# Minibinder designs against an Agathobacter response regulator

The target is a response regulator from Agathobacter, possibly a single domain of the protein.

Target sequence: MRVLNIEDDTFKHNDICKALSGCGIKDIEWSNNLADGWKQIKNSIDSNNPYDLIITDMYYPDEPGGREEQSGDVLIDRVIKNKITIPVILCSSVNLKYPEIYGCVYYSRERNWEADMQKLVNSLVAG

Starting binder sequence: NPLTPEEQKEQFERRYKRQAYAFVQRNSSRINSREDFREVHQEFRELTREEREEFYEDYERRKQ

Modelled complex:
């Protein structure tokens, strides 16, 4: 399983990698901005080696060194409008409901968010 | 010590992100779709810098 995580916080990225390692997933690529993340998605499709899962935060820069934007929403909009079938998980510090994507994980140190993430990922692999 | 322009930008962006998350969290019961999120986010964008700071200080105070 080939995963792209789009997240500008290094500690959160490492936490997500640990949770995915618990599911046996080791092929995790990382982007810290929208422009690079979107380019990686397009390149994966164009090379006939698409990602199997996209994990995105809500707020991260739109480009390297850019301003904080609602880039996760922009990314999801692009995925939907371009009819990209790669599953998307929104992993955000706010408990959001985005029914248009595969799932949402409420990332909080006060919760077992790892179990929520692993449940979504294991369901994807099984199904 | 006074911050460099680069440090000022980093501090501003980090605080803006915290403010955005706090505003979305305060309004999360209204968010059941992408369209709902965009409405809430637009309300946040329409705040002035002073209004964002007043909101965030109140938000943080209530959580303590």
């Amino acid at each position: 399983m080939r995963v792209l995580n789009i997240e500008d916080d290094t500690f959160k990225h490492n936490d997500i990698c640990k949770a995915l390692s618990g599911c046996g997933i080791k092929d995790i690529e990382w982007s810290n901005n929208l422009a690079d993340g979107w380019k990686q998605i397009k390149n994966s499709i164009d090379s006939n080696n698409p990602y199997d899962l996209i994990i995105t935060d809500m707020y991260y820069p739109d480009e390297p060194g850019g301003r904080e934007e609602q880039s996760g929403d922009v990314l999801i909009d692009r995925v939907i409008k371009n009819k990209i079938t790669i599953p998307v998980i929104l992993c955000s510090s706010v408990n959001l409901k985005y029914p248009e994507i595969y799932g949402c994980v409420y990332y909080s140190r006060e919760r077992n968010w790892e179990a929520d993430m692993q449940k979504l990922v294991n369901s994807l692999v099984a199904g | 010590n006074p911050l460099t322009p680069e440090e000022q930008k980093e501090q501003f962006e980090r605080r803006y992100k915290r403010q955005a998350y706090a505003f979305v969290q305060r309004n999360s019961s209204r968010i059941n779709s992408r369209e709902d999120f965009r409405e809430v986010h637009q309300e946040f964008r329409e705040l002035t810098r002073e209004e964002r700071e007043e909101f965030y200080e109140d938000y943080e105070r209530r959580k303590q």

All structures and binding outcomes here are computational predictions, not assay measurements.

## 1. p.Tyr56Glu

The edit p.Tyr56Glu improves predicted affinity for the target and is carried forward. Binder position 56, in helix 2, has no steady target contact as either tyrosine or glutamate in this design, so the contacts do not explain the gain.

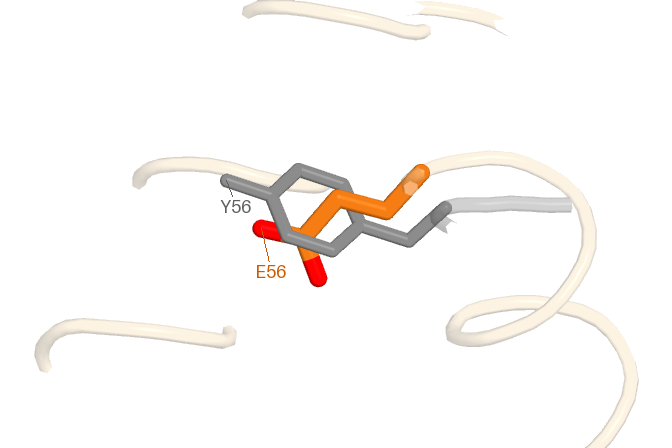
The p.Tyr56Glu site, with no target residue close enough to draw; close-ups show old side chains in gray, new ones in orange and target residues in blue. Dashes in these pictures mark polar contacts in a single prediction; the description keeps to bonds found in a majority of the models.

## 2. p.Tyr21Thr + p.His41Leu

Together, p.Tyr21Thr + p.His41Leu leave the binder's predicted hold far looser than in the best design so far. No reliable bound arrangement emerges, and both edits are dropped.

Binder Tyr21, in helix 1, hydrogen bonds to target Asp57 and the backbone of Met58 and Tyr59, and lies against Met58, Tyr59 and Ser92 to Val94. Binder His41, in helix 2, touches and hydrogen bonds to target Tyr59 and Gln70. Threonine is much shorter than tyrosine and leucine's side chain cannot hydrogen bond, but neither edit can be singled out.

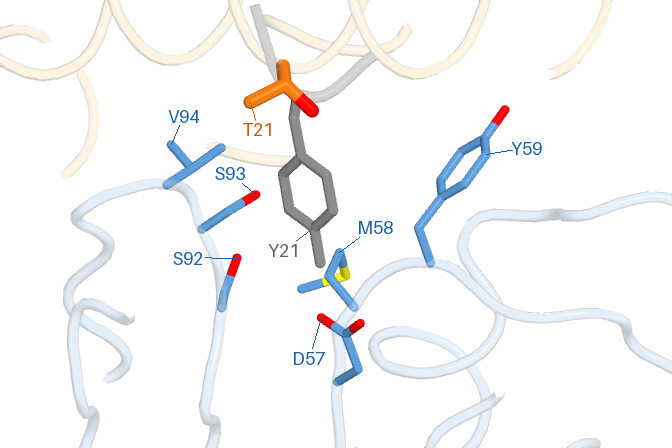
The p.Tyr21Thr edit with target Asp57, Met58, Tyr59 and Ser92 to Val94.

## 3. p.Glu13Arg

The binding prediction for p.Glu13Arg is a large loss, and glutamate stays. In helix 1, binder Glu13 rests against target Arg67 and hydrogen bonds to the Glu68 backbone. Arginine instead bonds to the backbone of Gly65 and Gly66 and leans on Glu68. These contacts apparently cannot replace the originals, and a positive charge may sit poorly near Arg67.

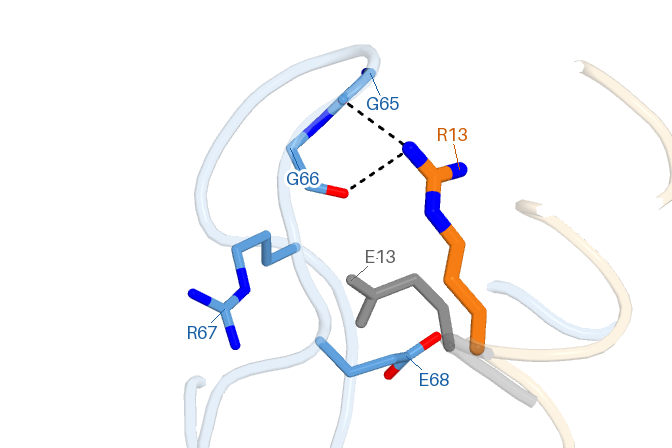
The p.Glu13Arg edit with target Gly65 to Glu68.

## 4. p.Glu13Ser

Under p.Glu13Ser, predicted affinity falls sharply, so the edit is discarded. Binder Ser13 keeps the hydrogen bond to the backbone of target Glu68 but loses contact with Arg67. Arginine loses that contact too, which suggests that glutamate's fit against Arg67, perhaps helped by its opposite charge, matters here.

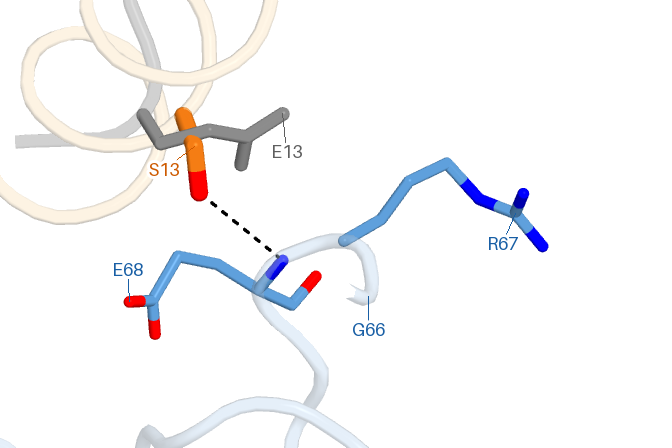
The p.Glu13Ser edit with target Gly66 to Glu68.

## 5. p.Arg38His

The edit p.Arg38His greatly weakens predicted affinity and is not kept. From helix 2, binder Arg38 lies against target Asp73 and forms salt bridges with Asp73 and Asp77. Histidine, shorter and mostly uncharged, offers only a hydrogen bond to Asp73, so this acidic patch probably needs a long, positive partner.

Binder Arg34, Phe37 and Tyr21 also lose contacts, with target Glu100, Tyr59 and the Met58 backbone respectively. Gains elsewhere, including a salt bridge from binder Arg45 to target Glu69, do not compensate.

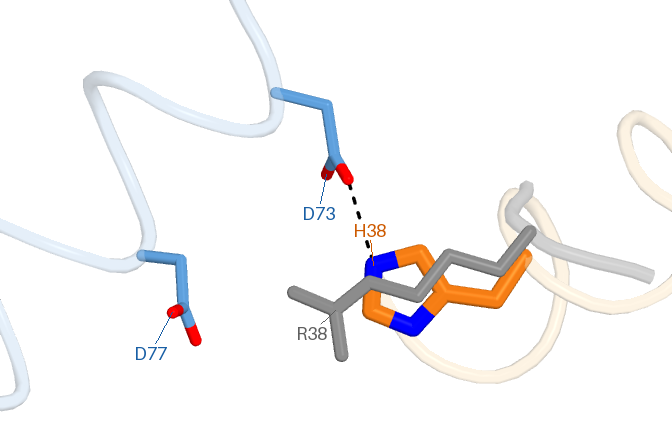
The p.Arg38His edit with target Asp73 and Asp77.

## 6. p.Tyr21Leu

With p.Tyr21Leu, the modelled hold on the target is about as it was, and tyrosine is retained. Binder Leu21 gives up tyrosine's hydrogen bonds and touches only target Tyr59 and Val94. Salt bridges also disappear from binder Lys17 to target Glu7 and Asp57, and from binder Arg34 to target Glu100. That these losses cost so little suggests that packing against Tyr59 and Val94 is the main job of position 21.

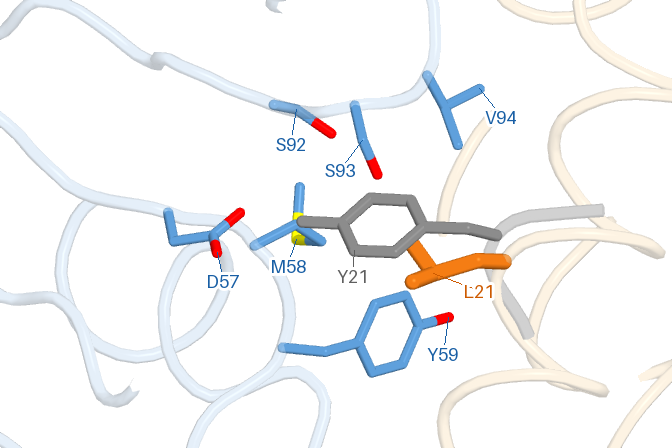
The p.Tyr21Leu edit with target Asp57, Met58, Tyr59 and Ser92 to Val94.

## 7. p.Asn32Phe

The predicted result for p.Asn32Phe is a gain in binding, making this the best design so far. Position 32, in the loop between the binder's helices, only grazes target Lys97 and Pro99 before and after. Elsewhere, binder Arg45 and Arg52 approach the like-charged target Arg67, with Arg52 resting against it, and binder Tyr21 loses its bond to the Tyr59 backbone. These shifts give no clear reason for the gain.

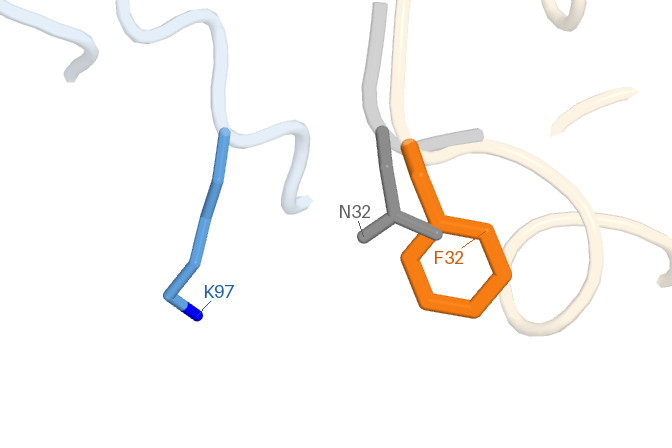
The p.Asn32Phe edit with target Lys97.

## 8. p.His41Ser

Under p.His41Ser, computed affinity drops steeply, and the edit is set aside. The binder's placement becomes too uncertain to assign contacts. Serine can hydrogen bond, but is probably too short to reach and pack against target Tyr59 and Gln70 as binder His41 does.

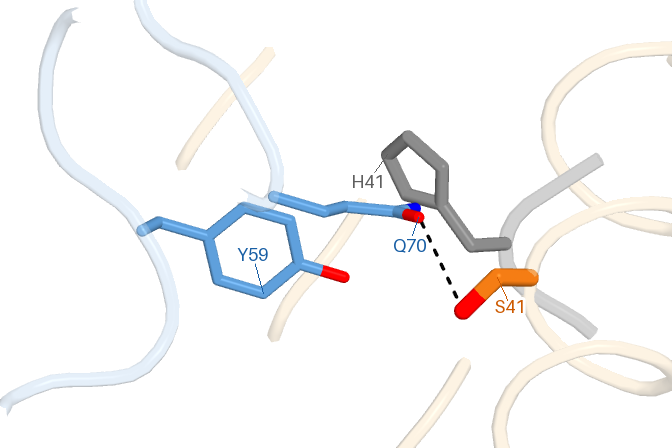
The p.His41Ser edit with target Tyr59 and Gln70.

## 9. p.Arg52Glu

The edit p.Arg52Glu markedly weakens predicted affinity, so arginine remains. Binder Arg52, in helix 2, lies against target Arg67 despite their shared charge. Glutamate looks the better match, yet it makes only glancing contact and no salt bridge. Binder Tyr21 also loses contacts with target Ser92 and the Met58 backbone, while binder Glu13 and Tyr16 settle against target Glu68. Arginine's packing may be worth more than the repulsion costs.

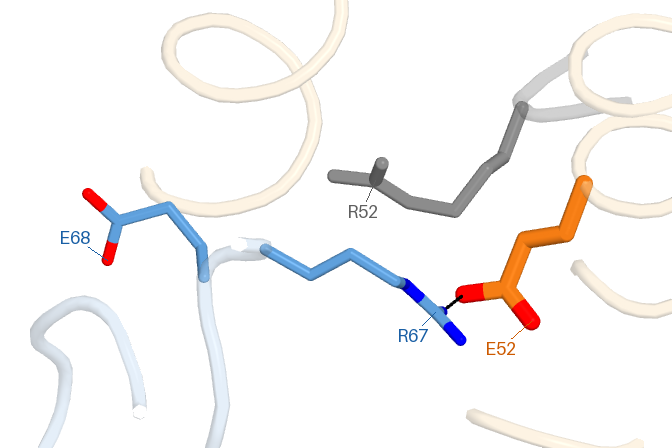
The p.Arg52Glu edit with target Arg67 and Glu68.

## 10. p.Ser28Ile

The edit p.Ser28Ile tightens the predicted hold and joins the best design so far. In helix 1, binder Ser28 scarcely reaches target Val94, whereas isoleucine packs against Leu96. The larger, nonpolar side chain probably helps by covering this hydrophobic residue of a target loop.

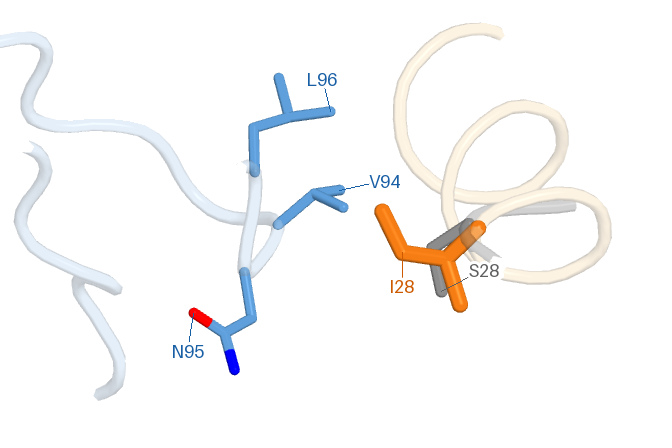
The p.Ser28Ile edit with target Val94, Asn95 and Leu96.

## 11. p.Tyr21Glu + p.Ile31Val

The binding prediction for p.Tyr21Glu + p.Ile31Val is a gain, and both edits are carried forward. Binder Glu21 lacks tyrosine's hydrogen bonds and sits near the like-charged target Asp57, but still packs against Tyr59, Ser93 and Val94. In the binder's loop, Val31 keeps isoleucine's contact with target Leu96.

Binder Gln25 trades contact with target Val94 for a hydrogen bond to the Asn95 backbone. Binder Ile28 now also touches Asn95, binder Phe37 reaches Leu96, and binder Glu35 no longer sits close to the like-charged target Glu100. A closer fit around Asn95 and Leu96 may explain the gain, which cannot be credited to either edit alone.

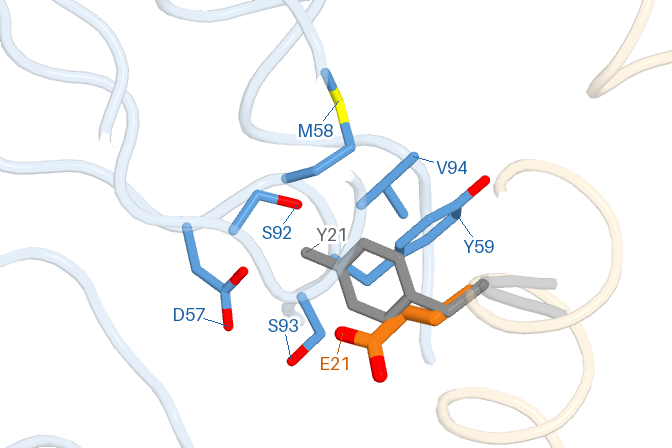
The p.Tyr21Glu edit with target Asp57, Met58, Tyr59 and Ser92 to Val94.

## 12. p.Ile28Val

Under p.Ile28Val, predicted affinity holds roughly steady, and isoleucine stays. Binder Ile28 packs against target Asn95 and Leu96, while the shorter valine only brushes these and Val94. Binder Phe37 also loses contact with Leu96. Since valine does about as well with so little contact, close packing may not be the whole of isoleucine's advantage over serine.

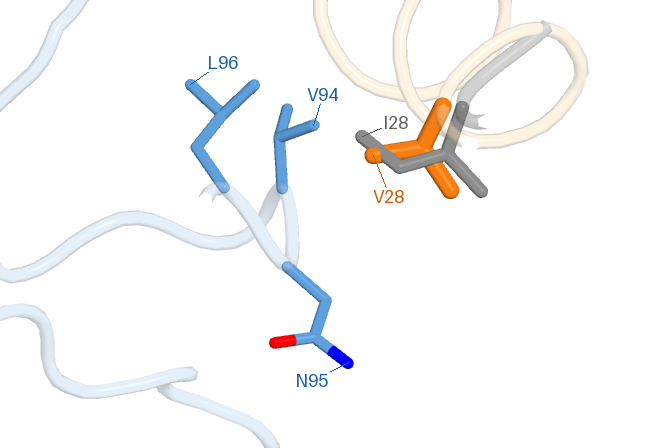
The p.Ile28Val edit with target Val94, Asn95 and Leu96.

## 13. p.Glu13His + p.Arg45Tyr

The pair p.Glu13His + p.Arg45Tyr severely weakens predicted affinity and is dropped. Binder His13 still touches target Arg67 but lacks the hydrogen bond to the Glu68 backbone. In helix 2, binder Tyr45 loses arginine's hydrogen bond to target Gln70 and finds no lasting contact. Binder Arg52 also parts from Arg67. The loss fits the earlier sensitivity of position 13, though the two effects cannot be separated.

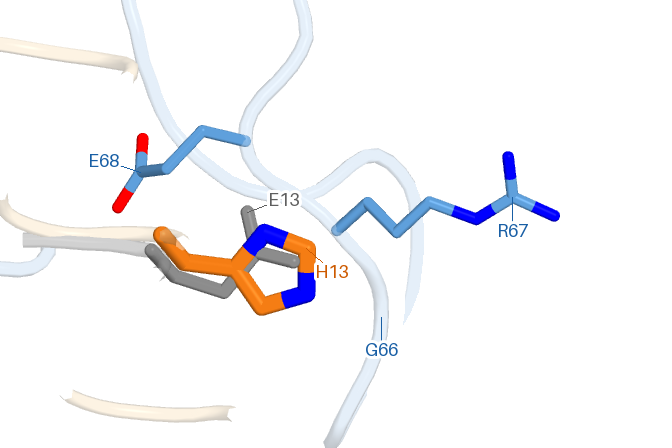
The p.Glu13His edit with target Gly66 to Glu68.

## 14. p.Arg34Lys

The edit p.Arg34Lys loosens the modelled hold and is not adopted. In helix 2, binder Arg34 forms salt bridges with target Asp77 and Glu100 and rests against Tyr98. Lysine still touches Tyr98 and Glu100, but shifts its salt bridge to Asp73 and bonds to that residue's backbone. Binder Phe37 gains contact with target Tyr98, and binder Glu21 loses contact with target Ser93. Charge alone seems insufficient: arginine's broad guanidinium group is probably better at spanning Asp77 and Glu100.

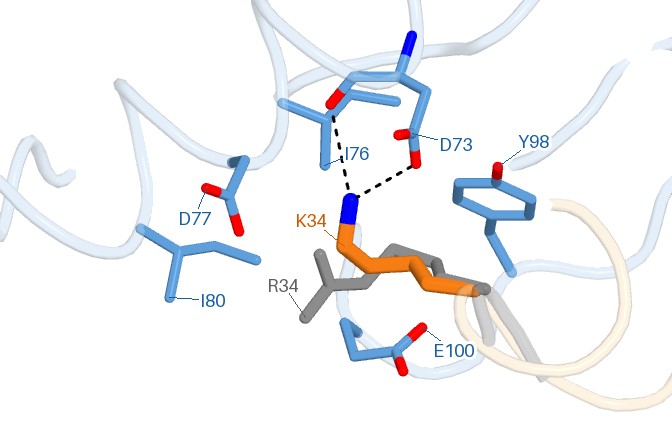
The p.Arg34Lys edit with target Asp73, Ile76, Asp77, Ile80, Tyr98 and Glu100.

## 15. p.His41Asn

The binding prediction for p.His41Asn is essentially no change, and histidine is kept. Binder Asn41 reproduces both the hydrogen bonds and the packing with target Tyr59 and Gln70. Set beside the serine result, this suggests that the position needs a polar group with enough reach, but no ring.

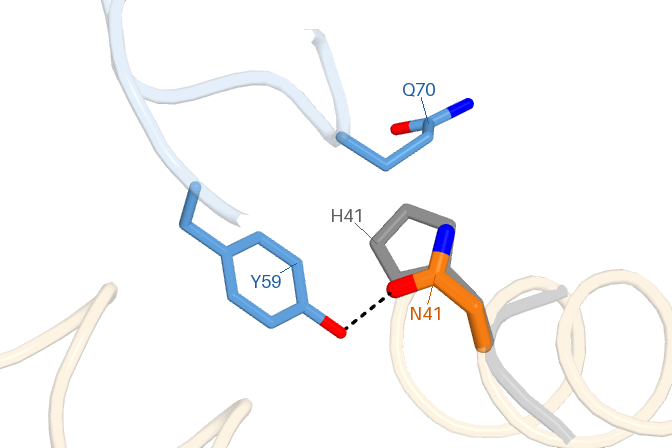
The p.His41Asn edit with target Tyr59 and Gln70.

## 16. p.Arg45Gln

Under p.Arg45Gln, predicted affinity stays about level, and the best design so far stands. Binder Gln45 loses the hydrogen bond to target Gln70 and only skims Glu69 and Gln70. Binder Arg52 gains a bond to the backbone of target Glu68, while binder Glu56 loses a salt bridge it has by now formed with target Arg67. Arg45's bond appears dispensable, or is offset by this rearrangement.

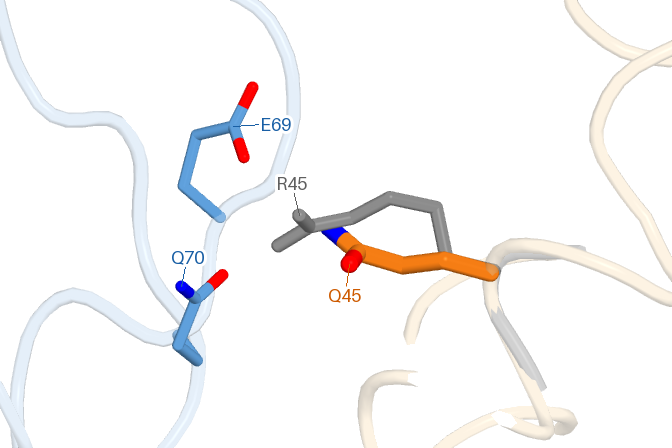
The p.Arg45Gln edit with target Glu69 and Gln70.

## 17. p.Tyr16Ile

The edit p.Tyr16Ile weakens predicted affinity, so tyrosine remains. In helix 1, binder Tyr16 makes only marginal contact with target Glu68, and isoleucine has no steady target contact. Binder Arg45 loses its bond to target Gln70, but that loss is tolerated in design 16, so the contacts offer little explanation.

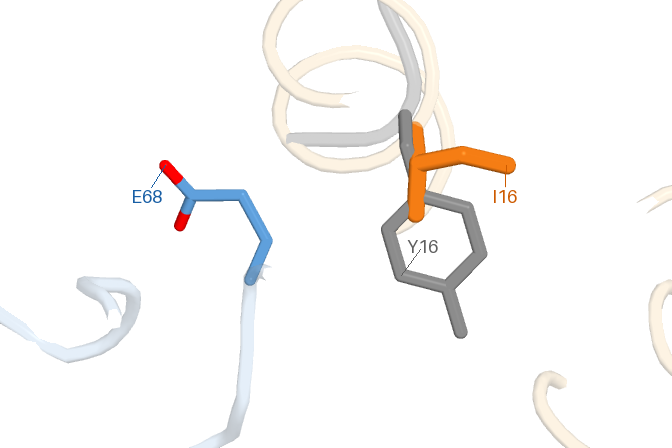
The p.Tyr16Ile edit with target Glu68.

## 18. p.Glu60Asp

With p.Glu60Asp, the predicted hold is much as it was, and the edit is not taken up. Binder position 60, late in helix 2, has no persistent target contact with either acidic side chain, consistent with the neutral result.

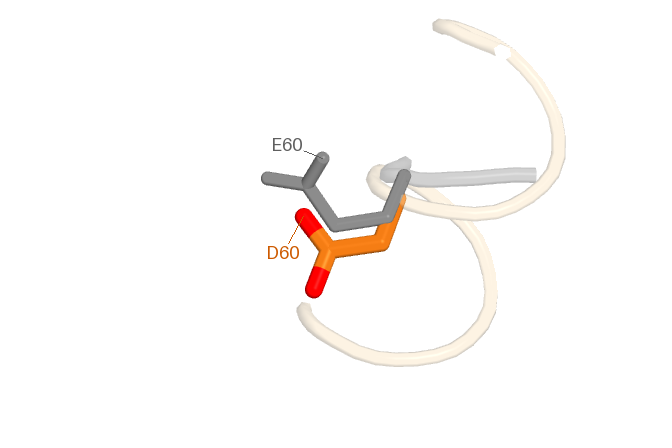
The p.Glu60Asp site, with no target residue close enough to draw.

## Final design and what the predictions favor

The best overall is design 11, carrying p.Tyr21Glu + p.Ser28Ile + p.Ile31Val + p.Asn32Phe + p.Tyr56Glu. It is predicted to bind far better than the starting binder, with a confidently modelled interface.

Final binder sequence: NPLTPEEQKEQFERRYKRQAEAFVQRNISRVFSREDFREVHQEFRELTREEREEFEEDYERRKQ

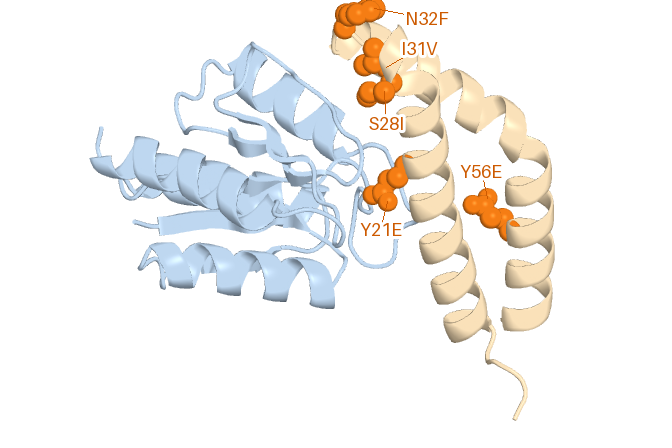
The final complex, with the target in pale blue, the binder in pale orange and side chains that differ from the start as orange spheres.

The predictions favor arginine at binder positions 34 and 38, facing target Asp73, Asp77 and Glu100, and a mid-sized polar residue, histidine or asparagine, at 41 for target Tyr59 and Gln70. Beside target Arg67, they favor binder Glu13 and Arg52. Binder Lys17, which pairs with target Glu7, Asp8 and Asp57, and binder Phe37, which packs against residues including Met58, Tyr59 and Leu96, also sit in the interface but are never edited.

Binder position 21 accepts tyrosine, leucine or, alongside Val31, glutamate, all touching target Tyr59 and Val94. Near target Leu96, the predictions favor isoleucine or valine at binder positions 28 and 31. Binder Phe32 and Glu56 are favored for less clear reasons, while positions 45 and 60 tolerate glutamine and aspartate respectively.

The predictions argue against replacing binder Glu13 or Tyr16, shortening Arg34 or Arg38, placing serine at 41, or reversing the charge at 52 simply to complement target Arg67.